# Mutating a minibinder against a pyridoxamine 5'-phosphate oxidase-like protein

The target is a pyridoxamine 5'-phosphate oxidase-like protein from Pseudonocardiaceae.

Target sequence: MYDSAGLQVLHREECLRLLSTVSIGRLVYTDRALPVVHPVVYALDGDAVVLRVPEGSATLAARDTIVAFEIDEVEPDLSKGWTVMVVGHLTEILDPEWLARVRRLPLASRGHGKQDHYLAVRLEVVSGRRIP

Starting binder: MTREEREAYAEGAREGFEAVYQRVMAEAEDVADPRKRRELKELLRANRASFFRQIDRTLRESGDDRLGFVVGVALVQTFFERTLEHNLEAALN

The two are predicted to dock like this:
């Protein structure tokens, strides 16, 4: 299936597969109505993009809002590539069983303090495109 | 994509966003507290201004990168539409 721009429209299953193949994406949230873009290390856990962020970070302060998240791989000559975007709620992972699972994900600490938090971007809207 | 095709694509996104914005602004009248209602409407107007600025930027900075353009427009539209809806729901609850 192709869109009006001639790009292949990716099914959700392929978008999820691609989300498992890279480790850095772009997180978008609002600060007083203005968009802020922040590169983040992430991992996919079921139907959530999981982030590990330090106490006091702007990303942690954006919890309980709508965020966007985007990943891509594109050749510089634009001969091939793809992108996946996600929009959904950013929530803190506090459930003990879920937290125990995500602590095993390969998410490097970025904090200089002692306490990190785990956040989930819910995969409420998932969309992807590929250069045919 | 031709420049004309990109402009048409962006205009579709603007029209879609505007419809959501108008619906959310109308529903904002259901916020009972006049001060909260005014503050919500100001936030929604700021969200709208940010959306149009980002769409214009995406169109202006597009070239022969149709993948970046299409996904950029979709991301901006979806993100801001959902943000409007979230801000309304937060103010009603």
């Amino acid at each position: 299936m192709y869109d009006s721009a001639g790009l292949q429209v990716l099914h959700r299953e392929e978008c999820l597969r691609l989300l498992s193949t890279v480790s850095i994406g772009r997180l978008v949230y609002t600060d007083r109505a203005l968009p802020v873009v922040h590169p983040v290390v992430y991992a996919l856990d079921g139907d959530a993009v999981v982030l590990r962020v330090p106490e006091g970070s702007a990303t942690l302060a954006a919890r309980d809002t709508i965020v966007a998240f985007e990943i891509d791989e594109v050749e510089p000559d634009l001969s091939k590539g793809w992108t996946v975007m996600v929009v959904g709620h950013l929530t803190e992972i506090l459930d003990p069983e879920w937290l125990a699972r995500v602590r095993r994900l390969p998410l490097a600490s970025r904090g200089h303090g002692k306490q990190d938090h785990y956040l989930a971007v819910r995969l409420e809207v998932v969309s992807g495109r590929r250069i045919p | 994509m031709t420049r004309e095709e990109r402009e048409a694509y962006a205009e579709g996104a603007r029209e879609g966003f505007e419809a959501v914005y108008q619906r959310v602004m109308a529903e904002a009248e259901d916020v009972a507290d006049p001060r909260k209602r005014r503050e919500l409407k100001e936030l929604l107007r700021a969200n709208r201004a940010s959306f149009f600025r980002q769409i214009d930027r995406t169109l202006r900075e597009s070239g022969d990168d149709r993948l970046g353009f299409v996904v950029g427009v979709a991301l901006v539209q979806t993100f801001f539409e959902r943000t409007l809806e979230h801000n309304l729901e937060a103010a009603l609850n």

Every effect described comes from comparing predicted interfaces, so structures and outcomes alike are computed rather than measured.

## Variant 1

Problem: What happens on mutating the starting binder's loop residue aspartate 65 to histidine?

Solution: The variant is predicted to bind far worse than its parent, the starting design. Asp65 rests against target Leu78, whereas the histidine variant cannot be placed reliably on the target. The loop may need a small or acidic residue here.

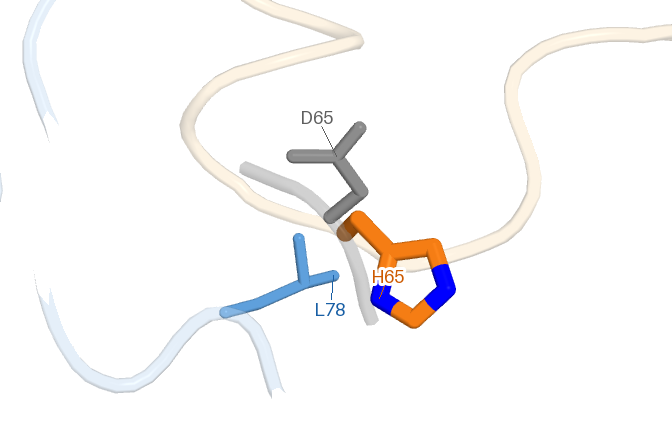
Aspartate 65 to histidine beside target Leu78, with the old side chain gray, the new one orange and target residues blue. The close-ups each come from a single predicted structure, whose polar contacts are dashed; the description keeps to bonds found in a majority of the models.

## Variant 2

Problem: How does the binder respond to mutating leucine 43 to arginine in helix 2?

Solution: It ranks far worse. Leu43 only grazes target Ala33, a contact too slight to explain why the modelled complex becomes uncertain with arginine.

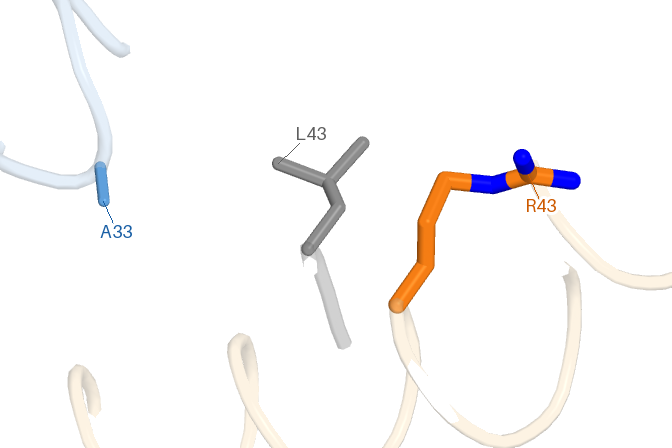
Leucine 43 to arginine near target Ala33.

## Variant 3

Problem: What follows from mutating threonine 78 to valine in binder helix 3?

Solution: This is expected to hurt. Thr78 lies against target Met85, Val87 and Val125, and valine yields no dependable binding arrangement. Valine is similar in size and should suit those nonpolar neighbours, so the contacts leave the result unexplained.

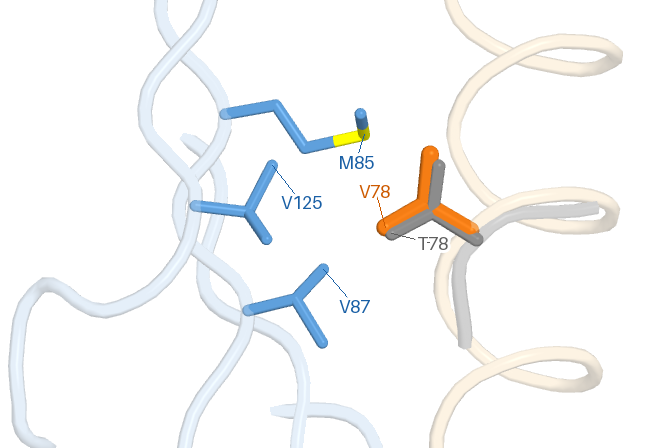
Threonine 78 to valine among target Met85, Val87 and Val125.

## Variant 4

Problem: One turn along helix 3, what does arginine 82 to valine do?

Solution: Predicted binding is far worse. Arg82 packs against target Ile66 and Val87 and forms a salt bridge with target Glu124. The variant's placement is uncertain, plausibly because valine offers neither the reach nor the positive charge.

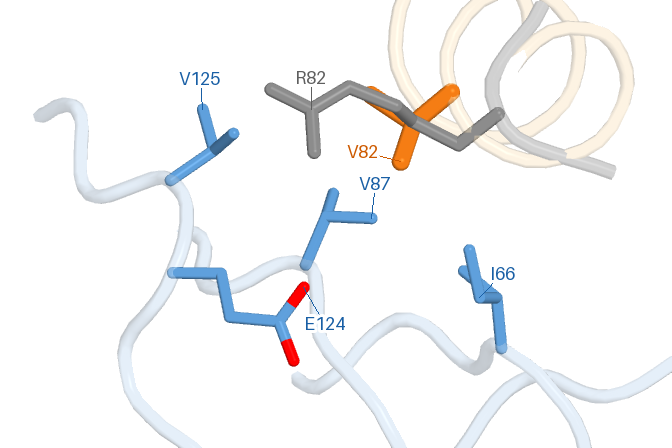
Arginine 82 to valine with target Ile66, Val87, Glu124 and Val125.

## Variant 5

Problem: How does phenylalanine 79 to leucine, also in helix 3, compare with the parent?

Solution: It ranks worse. Phe79 covers a patch of target strands made of Val28, Tyr29, Thr30, Ile66, Val67 and Ala68. Leucine gives no trustworthy complex; although hydrophobic, it probably fills this site less fully than the broad ring.

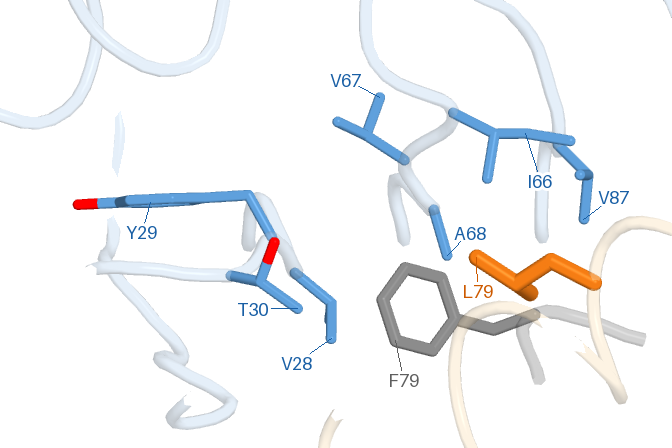
Phenylalanine 79 to leucine against target Val28 through Thr30 and Ile66 through Ala68.

## Variant 6

Problem: What if helix 3 carries both arginine 66 to aspartate and phenylalanine 79 to alanine?

Solution: The pair is expected to hurt greatly, and the binder's position becomes unclear. Arg66 hydrogen-bonds to the backbone of target Ala5 and touches target Ala5 and Leu7. Aspartate shortens that side chain and reverses its charge, while alanine removes the binder's Phe79 ring. Either could be responsible.

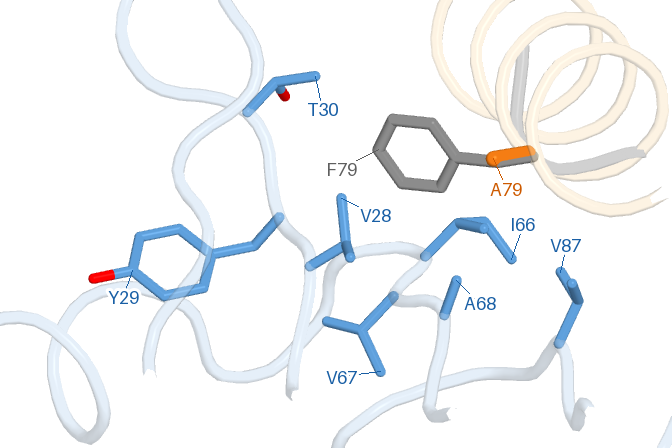
Phenylalanine 79 to alanine, overlaid on the parent's pose, near target Val28, Tyr29, Ile66 and Ala68.

## Variant 7

Problem: Early in helix 3, what is the effect of leucine 67 to histidine?

Solution: The variant ranks far worse. Leu67 nestles among target Leu7, Trp82, Thr83, Arg129 and Ile131. No convincing fit emerges with histidine, whose rigid, polar ring likely suits this largely nonpolar packing poorly.

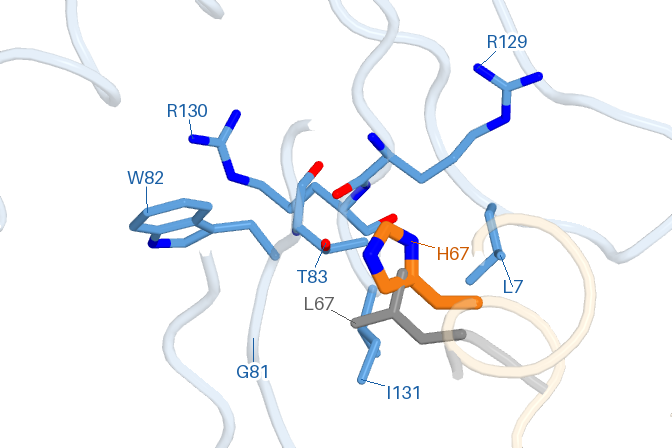
Leucine 67 to histidine, overlaid on the parent's pose, among target Leu7, Trp82, Thr83, Arg129 and Ile131.

## Variant 8

Problem: Back in the binder's loop, how does aspartate 65 to leucine fare?

Solution: It is predicted to bind far worse, with no reliable placement. A hydrophobic partner for target Leu78 seems reasonable, yet leucine and histidine both fall short. Perhaps aspartate supports the loop's shape leading into helix 3.

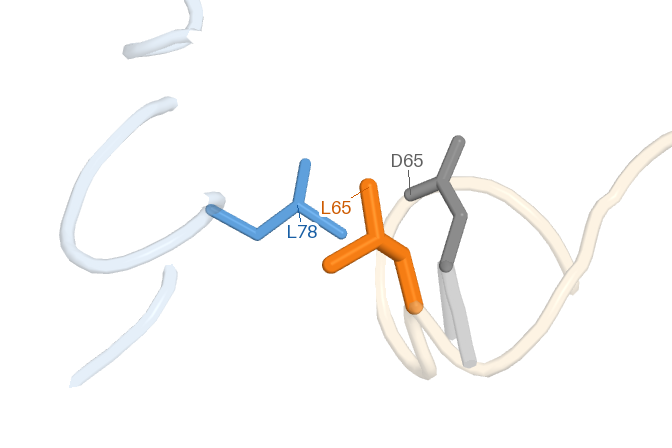
Aspartate 65 to leucine, overlaid on the parent's pose, beside target Leu78.

## Variant 9

Problem: What comes of mutating alanine 74 to glutamate in helix 3?

Solution: The variant is predicted to bind far better and becomes the parent. Ala74 scarcely reaches target Met85. Glu74 packs against it, hydrogen-bonds to target Ser127 and forms a salt bridge with target Arg129. The gain probably comes from a longer side chain delivering its carboxylate to these polar partners.

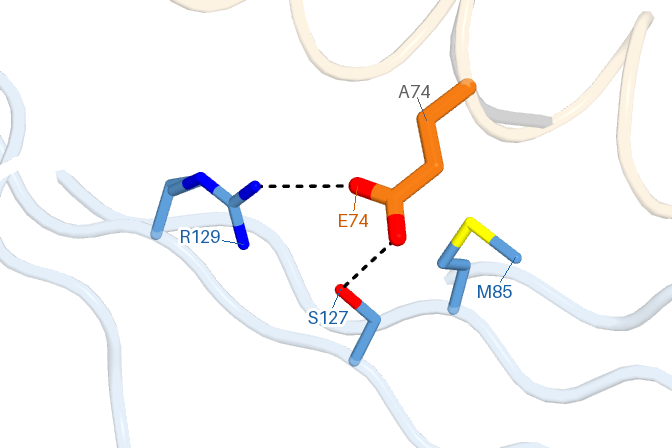
Alanine 74 to glutamate with target Met85, Ser127 and Arg129.

## Variant 10

Problem: With Glu74 in the binder, what does phenylalanine 79 to histidine do?

Solution: It ranks far worse, and the complex is no longer well defined. Histidine keeps a flat ring but is smaller and more polar, suggesting that the target patch around Val28 and Ile66 needs hydrophobic bulk.

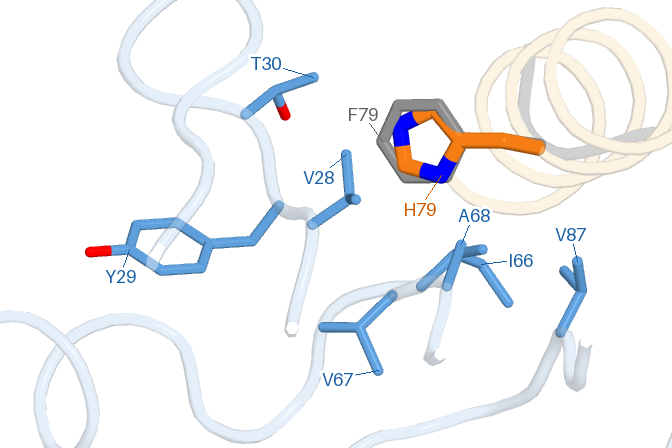
Phenylalanine 79 to histidine, overlaid on the parent's pose, near target Val28, Tyr29, Ile66 and Ala68.

## Variant 11

Problem: Where does alanine 46 to leucine, in helix 2, rank?

Solution: It ranks about level with the parent, which keeps Ala46. Leucine turns a glancing touch on target Ala33 into firmer packing, but an added contact need not improve a design.

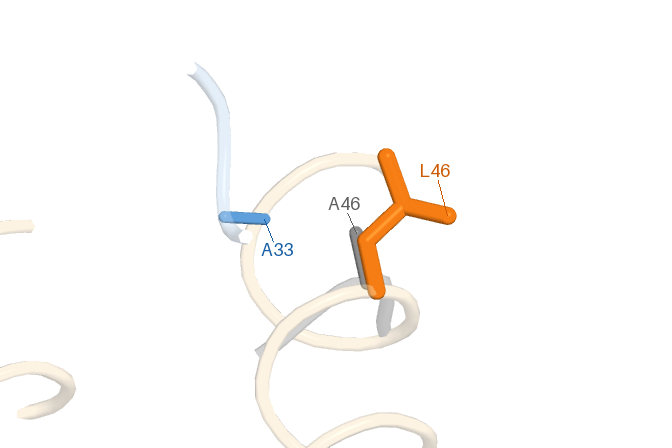
Alanine 46 to leucine beside target Ala33.

## Variant 12

Problem: How does arginine 82 to valine fare in the Glu74 parent?

Solution: Predicted binding is again far worse, with the binder's placement in doubt. The salt bridge from Glu74 apparently cannot make up for losing Arg82's pairing with target Glu124 and its packing against target Ile66 and Val87.

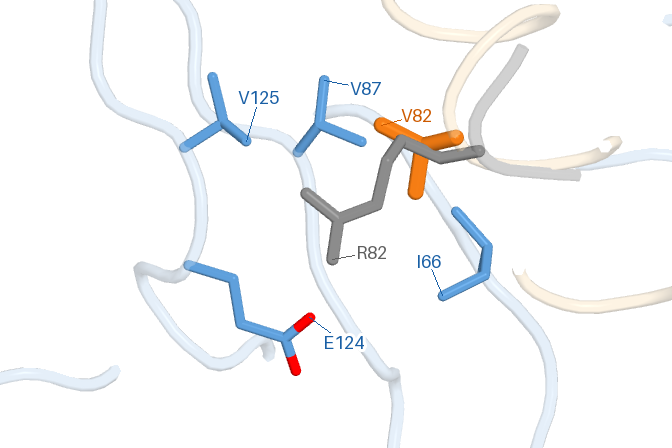
Arginine 82 to valine with target Ile66, Val87, Glu124 and Val125.

## Variant 13

Problem: What results from combining leucine 67 to proline with valine 71 to serine in helix 3?

Solution: Together they rank far worse and give no credible complex. Both original residues contact target Thr83 and Arg129, with Leu67 also reaching target Leu7, Trp82 and Ile131. Proline may distort the helix and serine offers less nonpolar surface, but their effects cannot be separated.

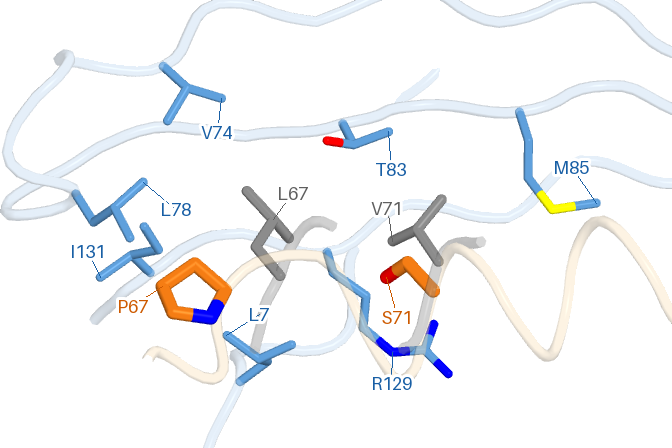
Leucine 67 to proline and valine 71 to serine, overlaid on the parent's pose, near target Leu7, Thr83, Arg129 and Ile131.

## Variant 14

Problem: At the start of helix 3, what does arginine 66 to lysine do?

Solution: Predicted binding is essentially unchanged, and Arg66 stays. Both residues hydrogen-bond to the backbone of target Ala5 and lie against target Leu7, so either long, positive side chain seems to serve.

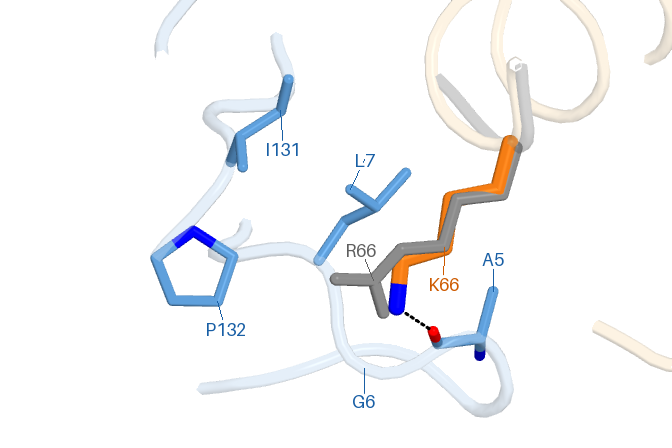
Arginine 66 to lysine near target Ala5, Gly6 and Leu7.

## Variant 15

Problem: What happens with asparagine 47 to leucine in helix 2, plus asparagine 93 to glutamine at the binder's end?

Solution: The variant ranks far better, and both mutations pass into the parent. Asn47 only brushes target Ala33, whereas Leu47 settles against it. Neither residue at position 93 has a consistent target contact. Nonpolar packing by Leu47 is a plausible explanation, but neither mutation is tested alone.

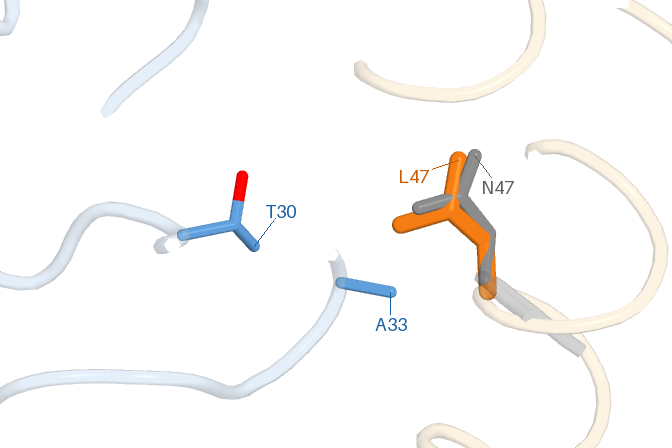
Asparagine 47 to leucine near target Thr30 and Ala33.

## Variant 16

Problem: Further along helix 2, what is the effect of glutamine 54 to glutamate?

Solution: It is expected to help, and Glu54 joins the parent. Both residues lie against target Pro35. The mutation adds negative charge with little change in shape, and the contacts do not reveal why this is favored.

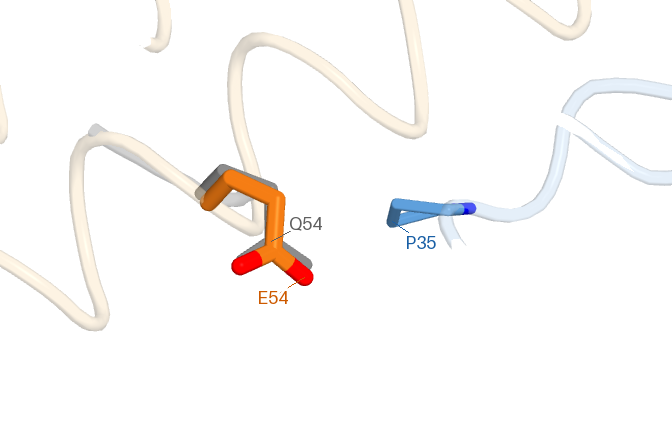
Glutamine 54 to glutamate beside target Pro35.

## Variant 17

Problem: How do valine 71 to leucine and glutamate 74 to isoleucine fare together in helix 3?

Solution: They are predicted to hurt greatly, leaving the binding arrangement unresolved. Isoleucine cannot reproduce Glu74's bonds to target Ser127 and Arg129. Leucine may also crowd the space Val71 occupies against target Thr83, Met85 and Arg129, though each mutation's share is unknown.

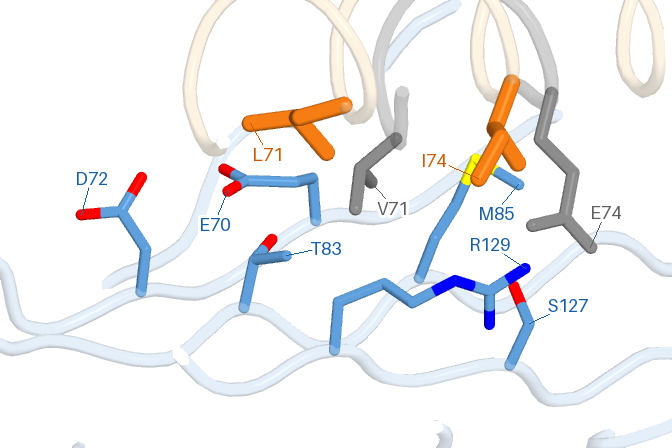
Valine 71 to leucine and glutamate 74 to isoleucine with target Thr83, Met85, Ser127 and Arg129.

## Variant 18

Problem: What follows from mutating valine 70 to asparagine in helix 3?

Solution: The variant ranks far worse. Val70 packs against target Leu7, while Asn70 instead hydrogen-bonds to target Asp3. Binder Asp65 also loses contact with target Leu78, and binder Leu75 with target Glu70. The new hydrogen bond appears a poor trade for the lost packing.

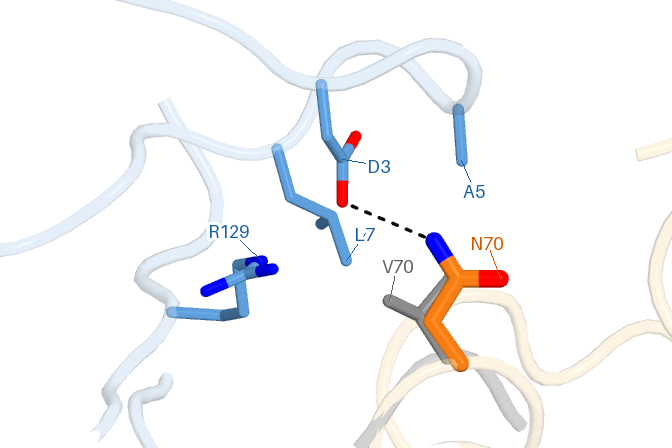
Valine 70 to asparagine near target Asp3, Ala5, Leu7 and Arg129.

## Variant 19

Problem: In the current parent, how does phenylalanine 79 to leucine rank?

Solution: It ranks far worse. Leu79 keeps contact with target Val28, Ile66, Val67 and Ala68 but loses Tyr29 and Thr30. Nearby, binder Leu75 gains target Val28, while binder Val71 loses target Met85. The packing seems to adjust without replacing the ring's coverage.

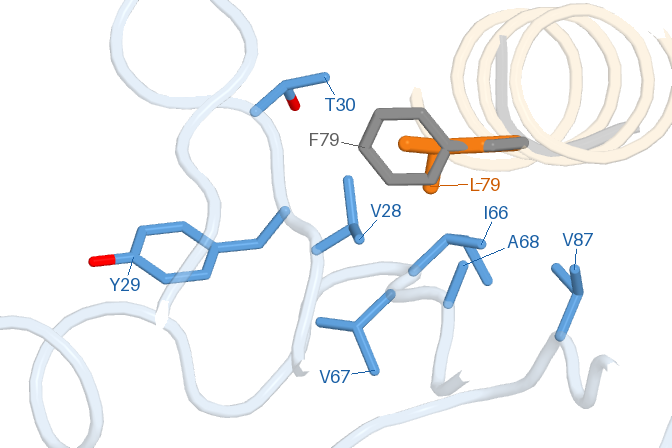
Phenylalanine 79 to leucine against target Val28 through Thr30 and Ile66 through Ala68.

## What the target wants from a binder

The best design is variant 16, predicted to bind far better than the start. It carries asparagine 47 to leucine, glutamine 54 to glutamate, alanine 74 to glutamate and asparagine 93 to glutamine.

Final binder: MTREEREAYAEGAREGFEAVYQRVMAEAEDVADPRKRRELKELLRALRASFFREIDRTLRESGDDRLGFVVGVELVQTFFERTLEHNLEAALQ

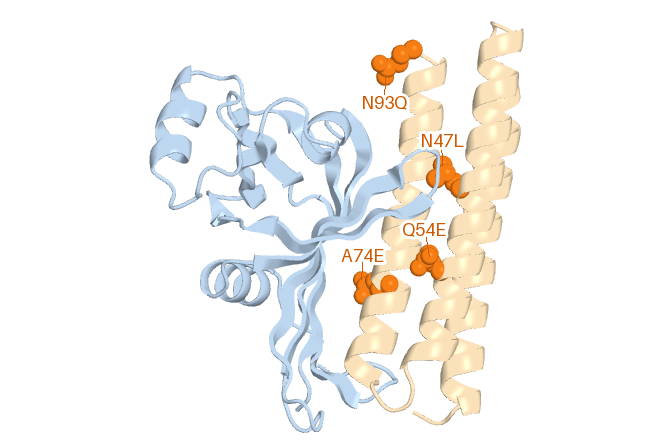
The final complex, with the target pale blue, the binder pale orange and side chains that differ from the start as orange spheres.

The predictions favor a binder whose helix 3 lays hydrophobic side chains across the target's strands: Leu67, Val70 and Val71 toward one end, and the full Phe79 ring further along. They also favor complementary charges beside that packing, with Glu74 meeting target Arg129 and Arg82 meeting target Glu124. Binder position 66 accepts arginine or lysine, while Asp65 and Thr78 outrank the replacements tried. On helix 2, the preferred design has Glu54 against target Pro35 and Leu47, tested only alongside Gln93, against target Ala33.

The predictions argue against shrinking the binder's Phe79, putting polar residues at positions 67, 70 or 79, replacing Leu43 with arginine, or trading the salt-bridging side chains for nonpolar ones.